Designing a minibinder for a Nitratireductor RelE/ParE family toxin

The target is a type II toxin-antitoxin system RelE/ParE family toxin from Nitratireductor: MALKVKFESADEFKLAWADYGLSEDALSLLKRNIARNPVIGKASKNDPQIRRCRFRQHVVAYTVLDTNLDKGEVVIWLLNVTPAQEPQSALGRWSRRALAGAAWVMRFRRGDLPGDDDDE

The starting binder is: MAKFELMKYVYTMAENEFGKDPKNKKYLKRMEKLIDEFEAAGDDEKKQKEVIAEFMEVFYALAKENDAQSLQMFAKNVMRQLGIPQ

In silico complex, binder last:
């Protein structure tokens, strides 16, 4: 009888994480911090589905909206990351874009869309 | 299937987000009691369903009381997957 916290990464997050040269060890630590306390980041007033947390010298946007209770999973989507010293308006824009993509993926995986995507 | 562990995880979220404000104490105490009731129900599926439904409704009310829209949306999603009427 176990609950799992599963992480998904939007394409935007993966690209930004790599572009900033952040390591896989850093990613593992980020995931542990969020899984231990999924409300460690603060919710955005303009995008209430999105939380932002400081991680070292960056800010990470993520969401804790998705579950798969049949598998006992709480699903956290990592949406984007940006340096903390930069203006955060772009993080908001790109995180909203990433969330839209994540929502599509969540619907697709649940079978809410036609199952075969021909854009291989 | 992991309903008991889900309730404990949600309680931890609620305590971390809302636990410093004394106005929220009654909600958190009720949630904690409902976790105990879920465990005490054993294999009684009808009682389990009743308890987790009230638990999620209390959590939703707590999130709403604090204008915490992200957790309101999370609670609605969980209740939908559990078949709990809105």
């Amino acid at each position: 009888m176990a609950l799992k916290v599963k992480f998904e990464s939007a394409d935007e997050f993966k690209l930004a994480w790599a572009d900033y040269g952040l390591s896989e060890d850093a990613l593992s630590l980020l995931k542990r911090n969020i899984a231990r306390n999924p409300v460690i980041g603060k919710a955005s007033k303009n995008d209430p589905q999105i939380r932002r947390c400081r991680f070292r010298q960056h800010v990470v946007a993520y969401t804790v909206l998705d579950t798969n209770l049949d598998k006992g999973e709480v699903v956290i989507w990592l949406l984007n990351v940006t340096p903390a010293q930069e203006p955060q308006s772009a993080l908001g824009r790109w995180s909203r874009r990433a969330l839209a993509g994540a929502a599509w993926v969540m619907r697709f995986r649940r079978g809410d869309l036609p199952g075969d995507d021909d854009d291989e | 299937m992991a309903k008991f562990e889900l309730m404990k995880y949600v309680y931890t979220m609620a305590e971390n987000e809302f636990g410093k404000d004394p106005k929220n104490k009654k909600y958190l105490k009720r949630m904690e009691k409902l976790i105990d009731e879920f465990e005490a129900a054993g294999d009684d599926e009808k009682k389990q369903k009743e308890v987790i439904a009230e638990f999620m409704e209390v959590f939703y009310a707590l999130a709403k009381e604090n204008d915490a829209q992200s957790l309101q949306m999370f609670a609605k999603n969980v209740m939908r997957q559990l078949g709990i009427p809105q």

All structures and binding outcomes here are computed predictions, and none comes from an assay.

1. Swapping the binder's glutamine 81 to leucine is predicted to leave it binding far less tightly than the reference, meaning the best design so far. On binder helix 4, Gln81 hydrogen-bonds to target Thr67 and to the backbone of Thr67 and Leu69. Leucine cannot make those bonds, which may be why no reliable complex emerges.

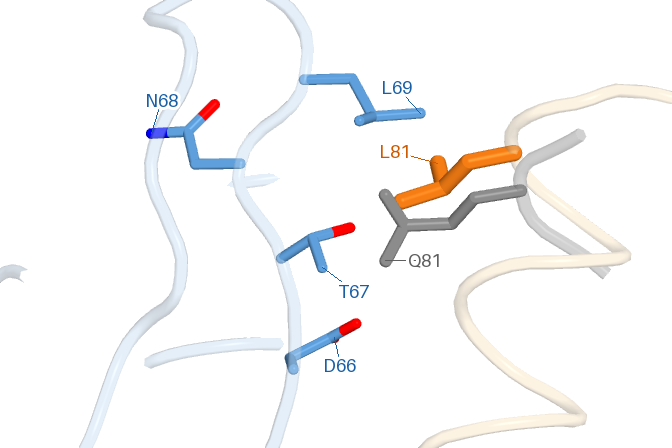
Glutamine 81 to leucine near target Thr67 and Leu69, with the old side chain gray, the new one orange and target residues blue. In every panel, a dashed line is a polar contact in that particular model; the text goes by what most predictions agree on, which may be fewer bonds.

2. For the candidate carrying methionine 13 to tyrosine, predicted association is strongly disfavored. Met13, on binder helix 1, rests against target Pro38, while the tyrosine version finds no dependable placement. A rigid ring may not fit where a flexible chain does.

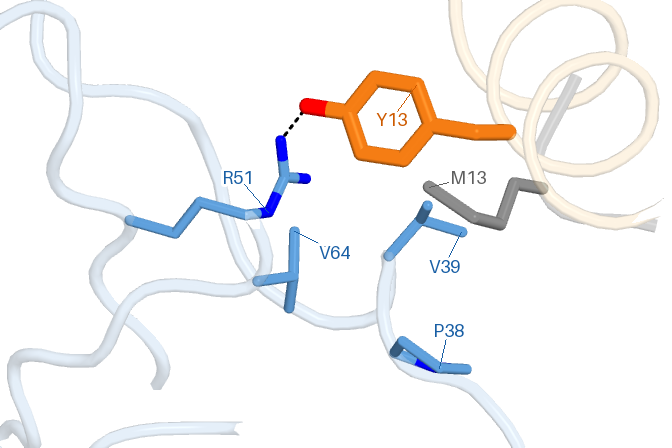
Methionine 13 to tyrosine near target Pro38 and Val39.

3. With tyrosine 9 to lysine, serine 70 to alanine and leucine 82 to phenylalanine, expected affinity drops sharply. In the reference, binder Tyr9 lies against target Leu3, Val5, Pro38 and Val74 and hydrogen-bonds to the Ala35 backbone. Binder Ser70 bonds to target Arg51, and binder Leu82 touches target Leu69. The candidate has no trustworthy pose, and the blame cannot be divided.

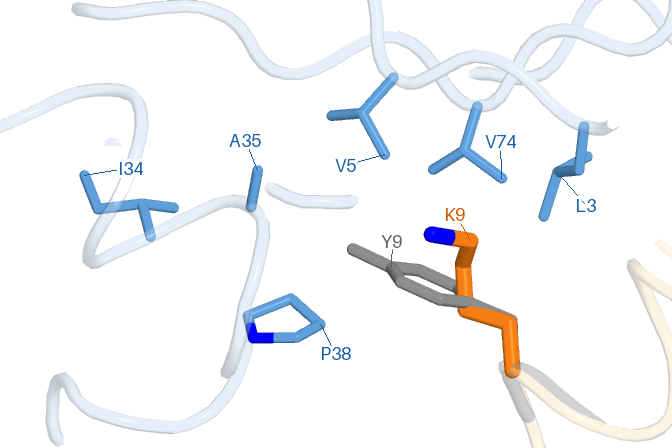
Tyrosine 9 to lysine, overlaid on the earlier pose, near target Leu3, Val5, Ala35 and Pro38.

4. Following the swap of aspartate 21 to asparagine, the modelled complex shows improved binding. This binder loop position loses a negative charge, but neither side chain touches the target consistently, so contacts do not explain the gain. The candidate becomes the reference.

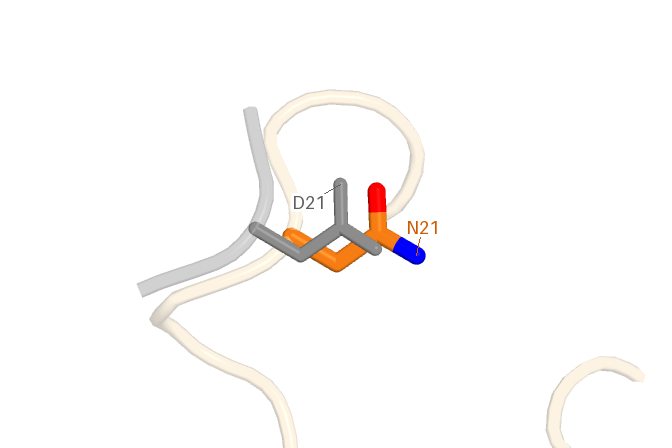
Aspartate 21 to asparagine, with no target residue near enough to draw.

5. The model estimates that serine 70 to tyrosine greatly diminishes binding. The ring reaches target Val39, Gln49, Arg51, Thr63 and Val64, and bonds to the backbone of Pro38 and Val64. However, serine's hydrogen bond to target Arg51 goes, as does binder Phe74's contact with target Leu65. The extra contacts apparently cannot pay for bulk at this polar spot.

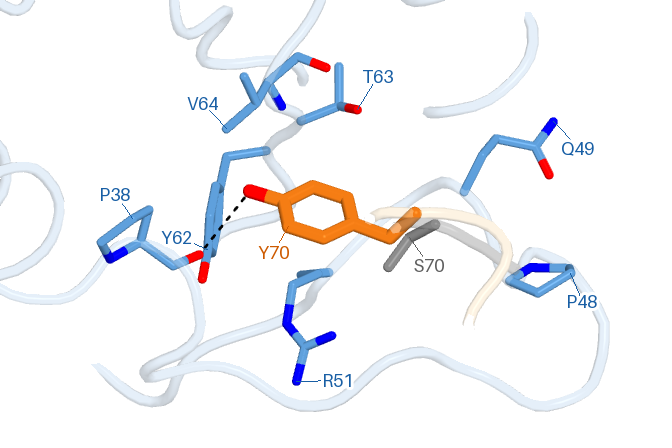
Serine 70 to tyrosine near target Gln49, Arg51 and Val64.

6. Changing tyrosine 9 to methionine probably leaves the binder holding on much less tightly, and its placement becomes uncertain. Methionine is hydrophobic, but has neither a broad ring to cover the target's nonpolar patch nor a hydroxyl for the Ala35 backbone.

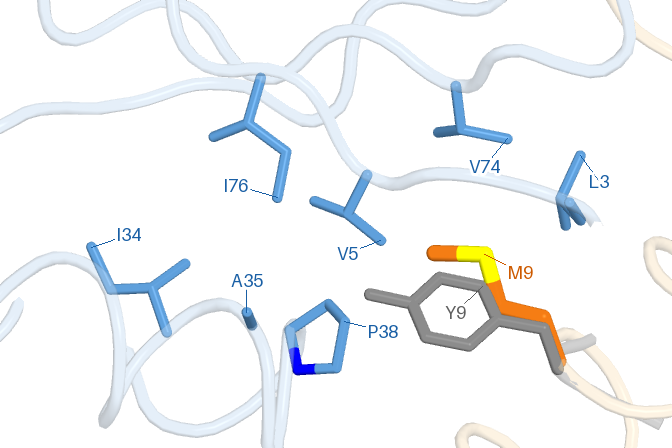
Tyrosine 9 to methionine near target Leu3, Val5, Ala35 and Pro38.

7. With methionine 1 to glutamine, methionine 13 to leucine and arginine 80 to lysine, computed association is heavily disfavored. Binder position 1 still only grazes the target, and Lys80 gains a salt bridge to target Asp112. Leu13 keeps target Pro38 but gives up Val39, which Met13 reaches in this reference. Binder Tyr9 also loses target Val5 and its Ala35 bond, a plausible cost that cannot be traced to one swap.

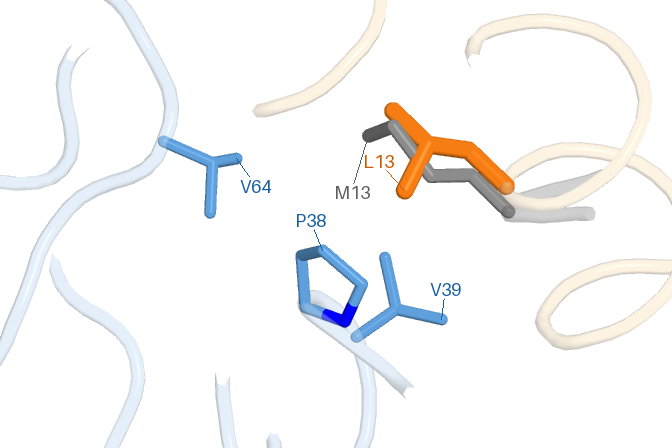
Methionine 13 to leucine near target Pro38 and Val39.

8. Under leucine 6 to methionine, predicted affinity falls steeply. This helix 1 side chain keeps target Leu69 but trades Leu3 for Thr67 and Val74. Binder Phe74 and Asn77 both lose their hold on target Leu65, suggesting that the longer chain disturbs how helix 4 sits.

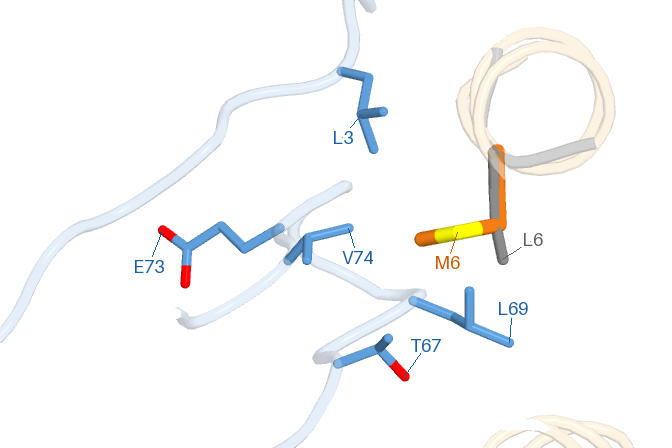
Leucine 6 to methionine near target Leu3, Thr67, Leu69 and Val74.

9. After serine 70 to aspartate, the complex is expected to bind better. The hydrogen bond to target Arg51 becomes a salt bridge, and Asp70 also nestles against target Gln49 and Leu65. A compact acid facing arginine seems to outweigh the contacts lost between binder Met13 and target Val39, and binder Phe74 and target Leu65. This is the new reference.

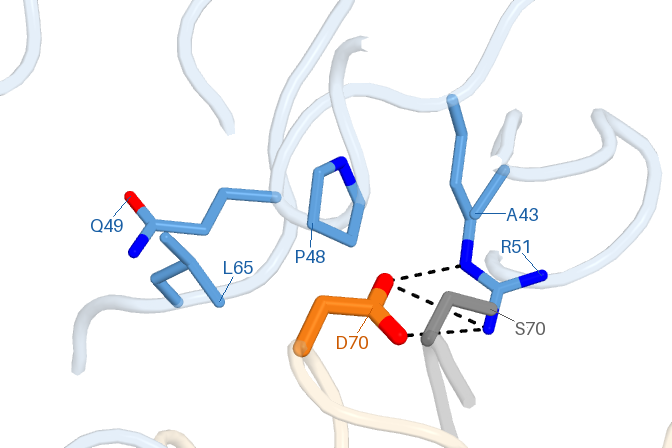
Serine 70 to aspartate near target Gln49, Arg51 and Leu65.

10. By the model's estimate, asparagine 16 to histidine, methionine 73 to arginine and phenylalanine 74 to tryptophan together weaken binding severely. The original residues respectively hydrogen-bond to target Asn37, cover Gln49 and Leu65, and touch Thr67. All three replacements are larger, so crowding is possible, but without a credible pose none can be singled out.

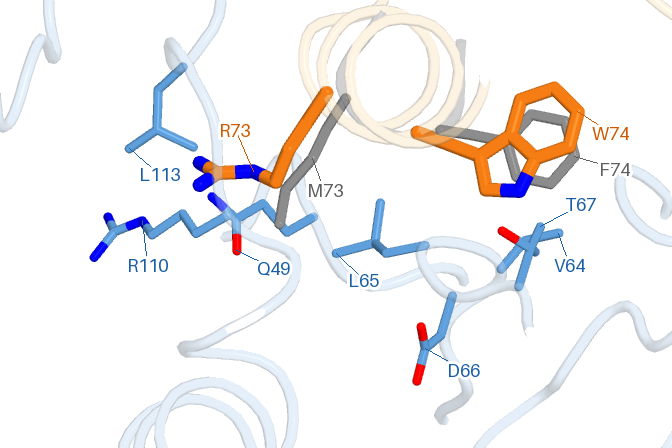
Phenylalanine 74 to tryptophan and methionine 73 to arginine, overlaid on the earlier pose, near target Gln49, Leu65 and Thr67.

11. Swapping phenylalanine 74 to leucine is likely to leave the binder far more loosely bound. Binder Phe74 leans on target Thr67 in the reference, and leucine yields no settled arrangement. Since the smaller residue is also hydrophobic, the ring's size and shape appear to matter.

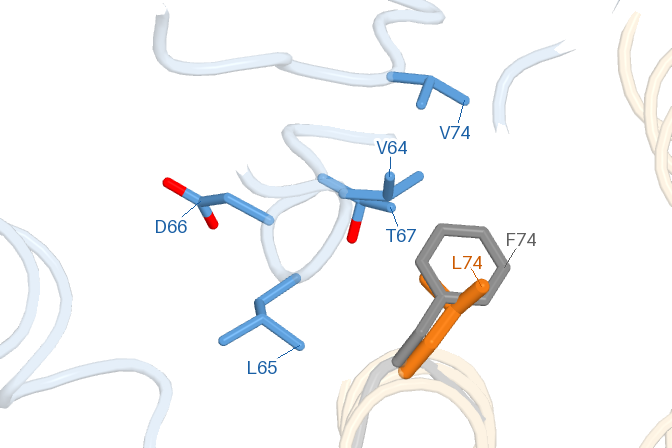
Phenylalanine 74 to leucine, overlaid on the earlier pose, near target Leu65, Thr67 and Val74.

12. For the binder carrying glutamine 69 to methionine, leucine 71 to phenylalanine and phenylalanine 74 to leucine, modelled association is much less favorable. Met69 adds target Gln49 to its Pro48 contact, Phe71 adds Arg51 to Val39, and Leu74 moves from Thr67 to Leu65. Binder Leu6, Asn16 and Gln81 each lose some packing. Leu74 is costly alone, and its companions do not rescue it.

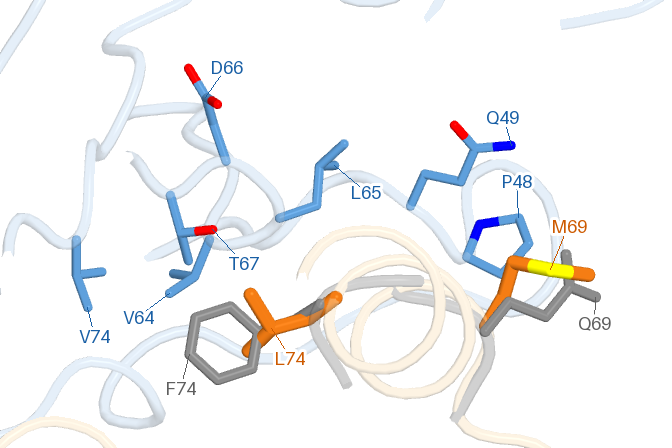
Phenylalanine 74 to leucine and glutamine 69 to methionine near target Pro48, Gln49 and Leu65.

13. With valine 78 to isoleucine, computed affinity holds about steady. Valine only skims target Thr67 and Leu69, whereas isoleucine settles onto Thr67. Binder Phe74 picks up target Leu65 and Val74, and binder Asn77 bonds to Thr67, but binder Gln81 stops packing there. The changes seem to cancel, and the reference stays.

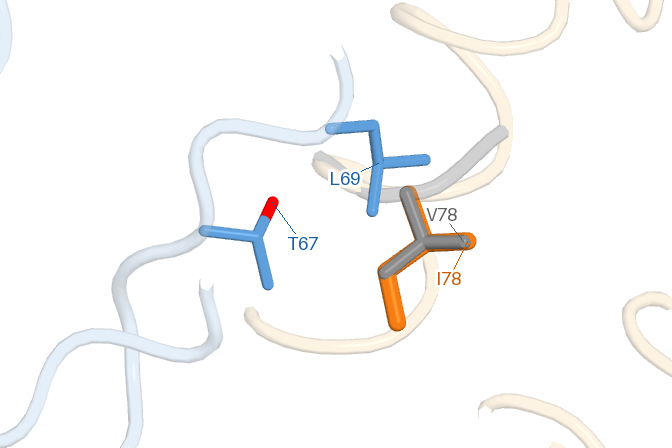
Valine 78 to isoleucine near target Thr67 and Leu69.

14. Following tyrosine 9 to phenylalanine, leucine 71 to tyrosine and methionine 73 to isoleucine, predicted binding is badly impaired, with no convincing pose. The swaps remove the hydroxyl that can bond to target Ala35, add bulk by Val39, and put a branched chain by Gln49 and Leu65. Any could contribute, so this is no clean test of the hydroxyl.

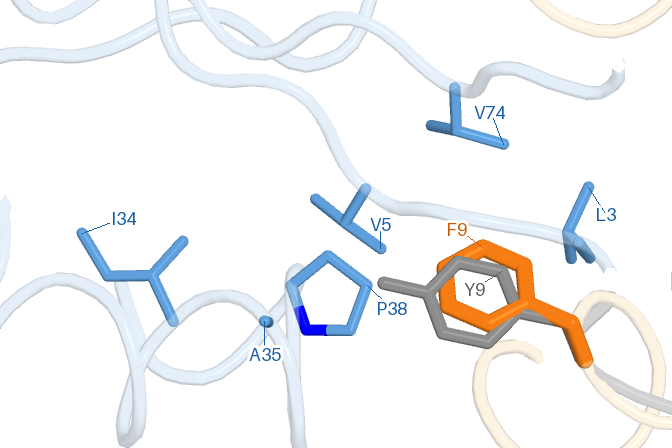
Tyrosine 9 to phenylalanine, overlaid on the earlier pose, near target Ala35, Pro38 and Val74.

15. The model estimates that methionine 1 to asparagine, alanine 2 to valine and valine 78 to isoleucine together boost binding. Binder position 1 stays marginal, but Val2 meets target Leu3, where alanine only brushed Met1. Ile78 and binder Phe74 gain the same packing as in candidate 13. Because Ile78 alone is neutral, the N-terminal swaps probably help, alone or alongside it. All three enter the reference.

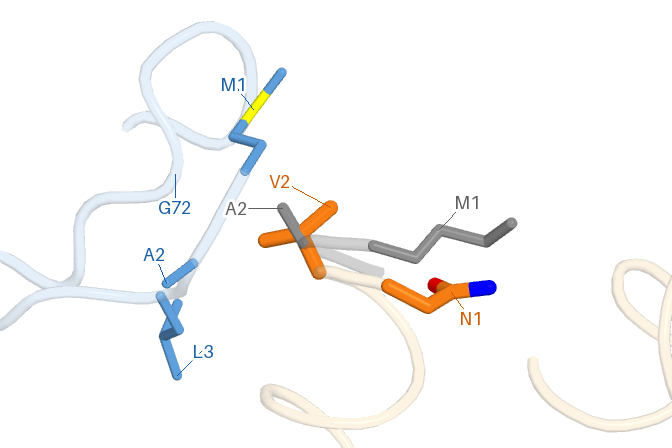
Alanine 2 to valine and methionine 1 to asparagine near target Met1 and Leu3.

16. Replacing tyrosine 9 with alanine probably leaves the binder gripping far less tightly, and no well-defined complex results. A methyl group can neither span target Leu3, Val5, Pro38 and Val74 nor bond to Ala35.

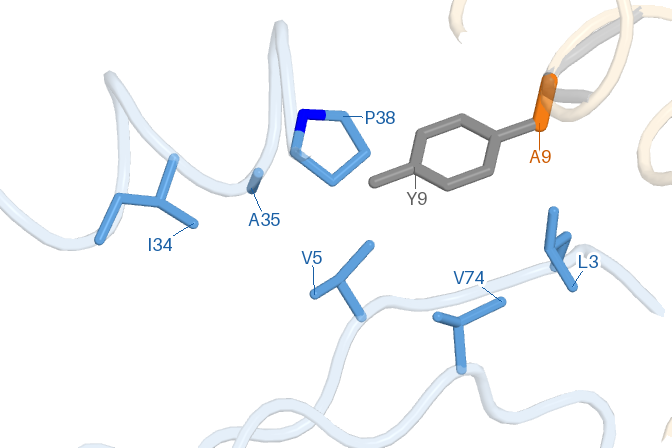
Tyrosine 9 to alanine, overlaid on the earlier pose, near target Leu3, Val5, Ala35 and Pro38.

17. For the candidate with leucine 71 to tyrosine, association is predicted to be strongly disfavored. The side chain leaves target Val39 for Leu65. Binder Tyr9 loses target Leu3 and Val5, and its hydrogen bond moves from Ala35 to the Val64 backbone. The larger residue seems to shift the whole binder.

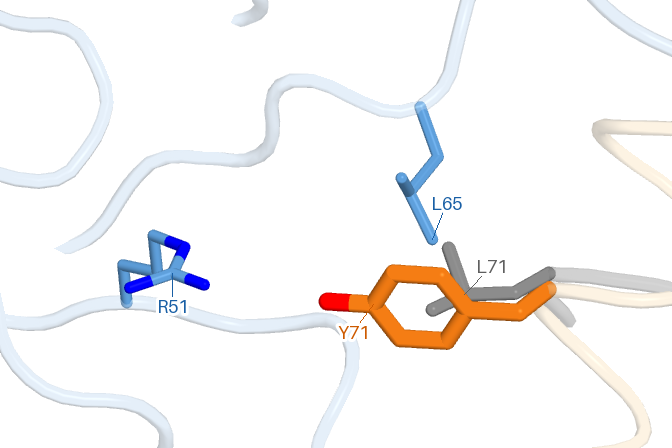
Leucine 71 to tyrosine, with the old binder laid onto the new pose, near target Arg51 and Leu65.

18. Under leucine 71 to glutamate, expected affinity plunges and the binding mode is unresolved. Target Arg51 is nearby, but binder Leu71 sits on hydrophobic target Val39, where burying a charge is presumably costly.

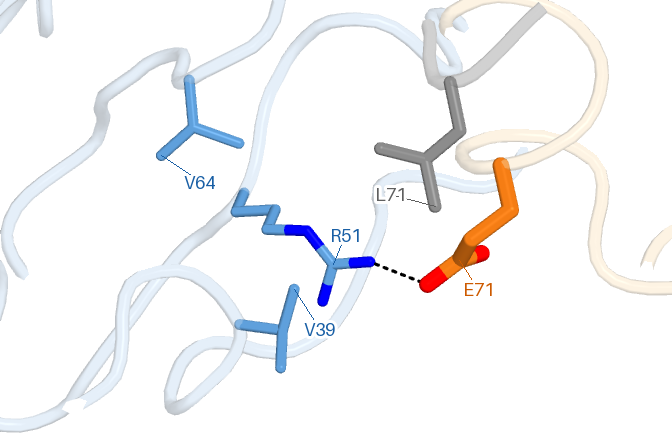
Leucine 71 to glutamate near target Val39, Arg51 and Val64.

The best design is candidate 15, which carries Asn1, Val2, Asn21, Asp70 and Ile78 and is predicted to bind far better than the start: NVKFELMKYVYTMAENEFGKNPKNKKYLKRMEKLIDEFEAAGDDEKKQKEVIAEFMEVFYALAKENDAQDLQMFAKNIMRQLGIPQ

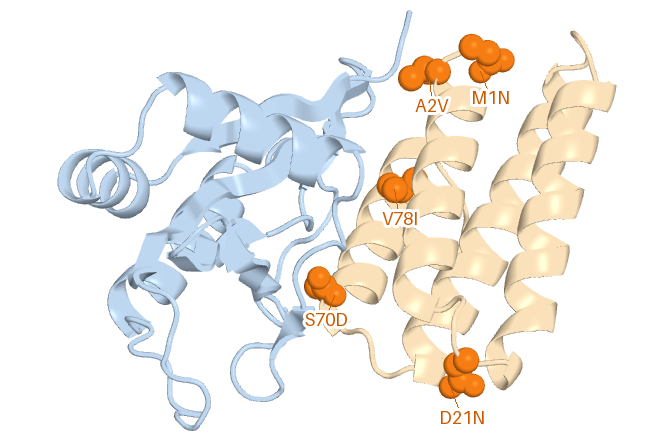
The final complex, with the target pale blue, the binder pale orange and side chains that differ from the start as orange spheres.

On binder helix 1, the predictions favor Tyr9, with its ring on the target's Leu3, Val5, Pro38 and Val74 patch and a hydrogen bond to Ala35. Around it they favor Leu6 and Val2 by target Leu3, and flexible Met13 on target Pro38. Binder Asn16 bonds to target Asn37 and binder Glu17 pairs with target Arg51, though neither is tested alone.

On helix 4, they favor a small acid at 70 facing target Arg51, leucine at 71 on target Val39, phenylalanine at 74 over target Leu65, Thr67 and Val74, and glutamine at 81 bonding to the target backbone at Thr67 and Leu69. Position 78 takes valine or isoleucine.

They argue against tyrosine at binder positions 13, 70 or 71, smaller side chains at 9 or 74, methionine at 6, an acid at 71 and leucine at 81. Added contacts appear to be worth little when they displace these anchors.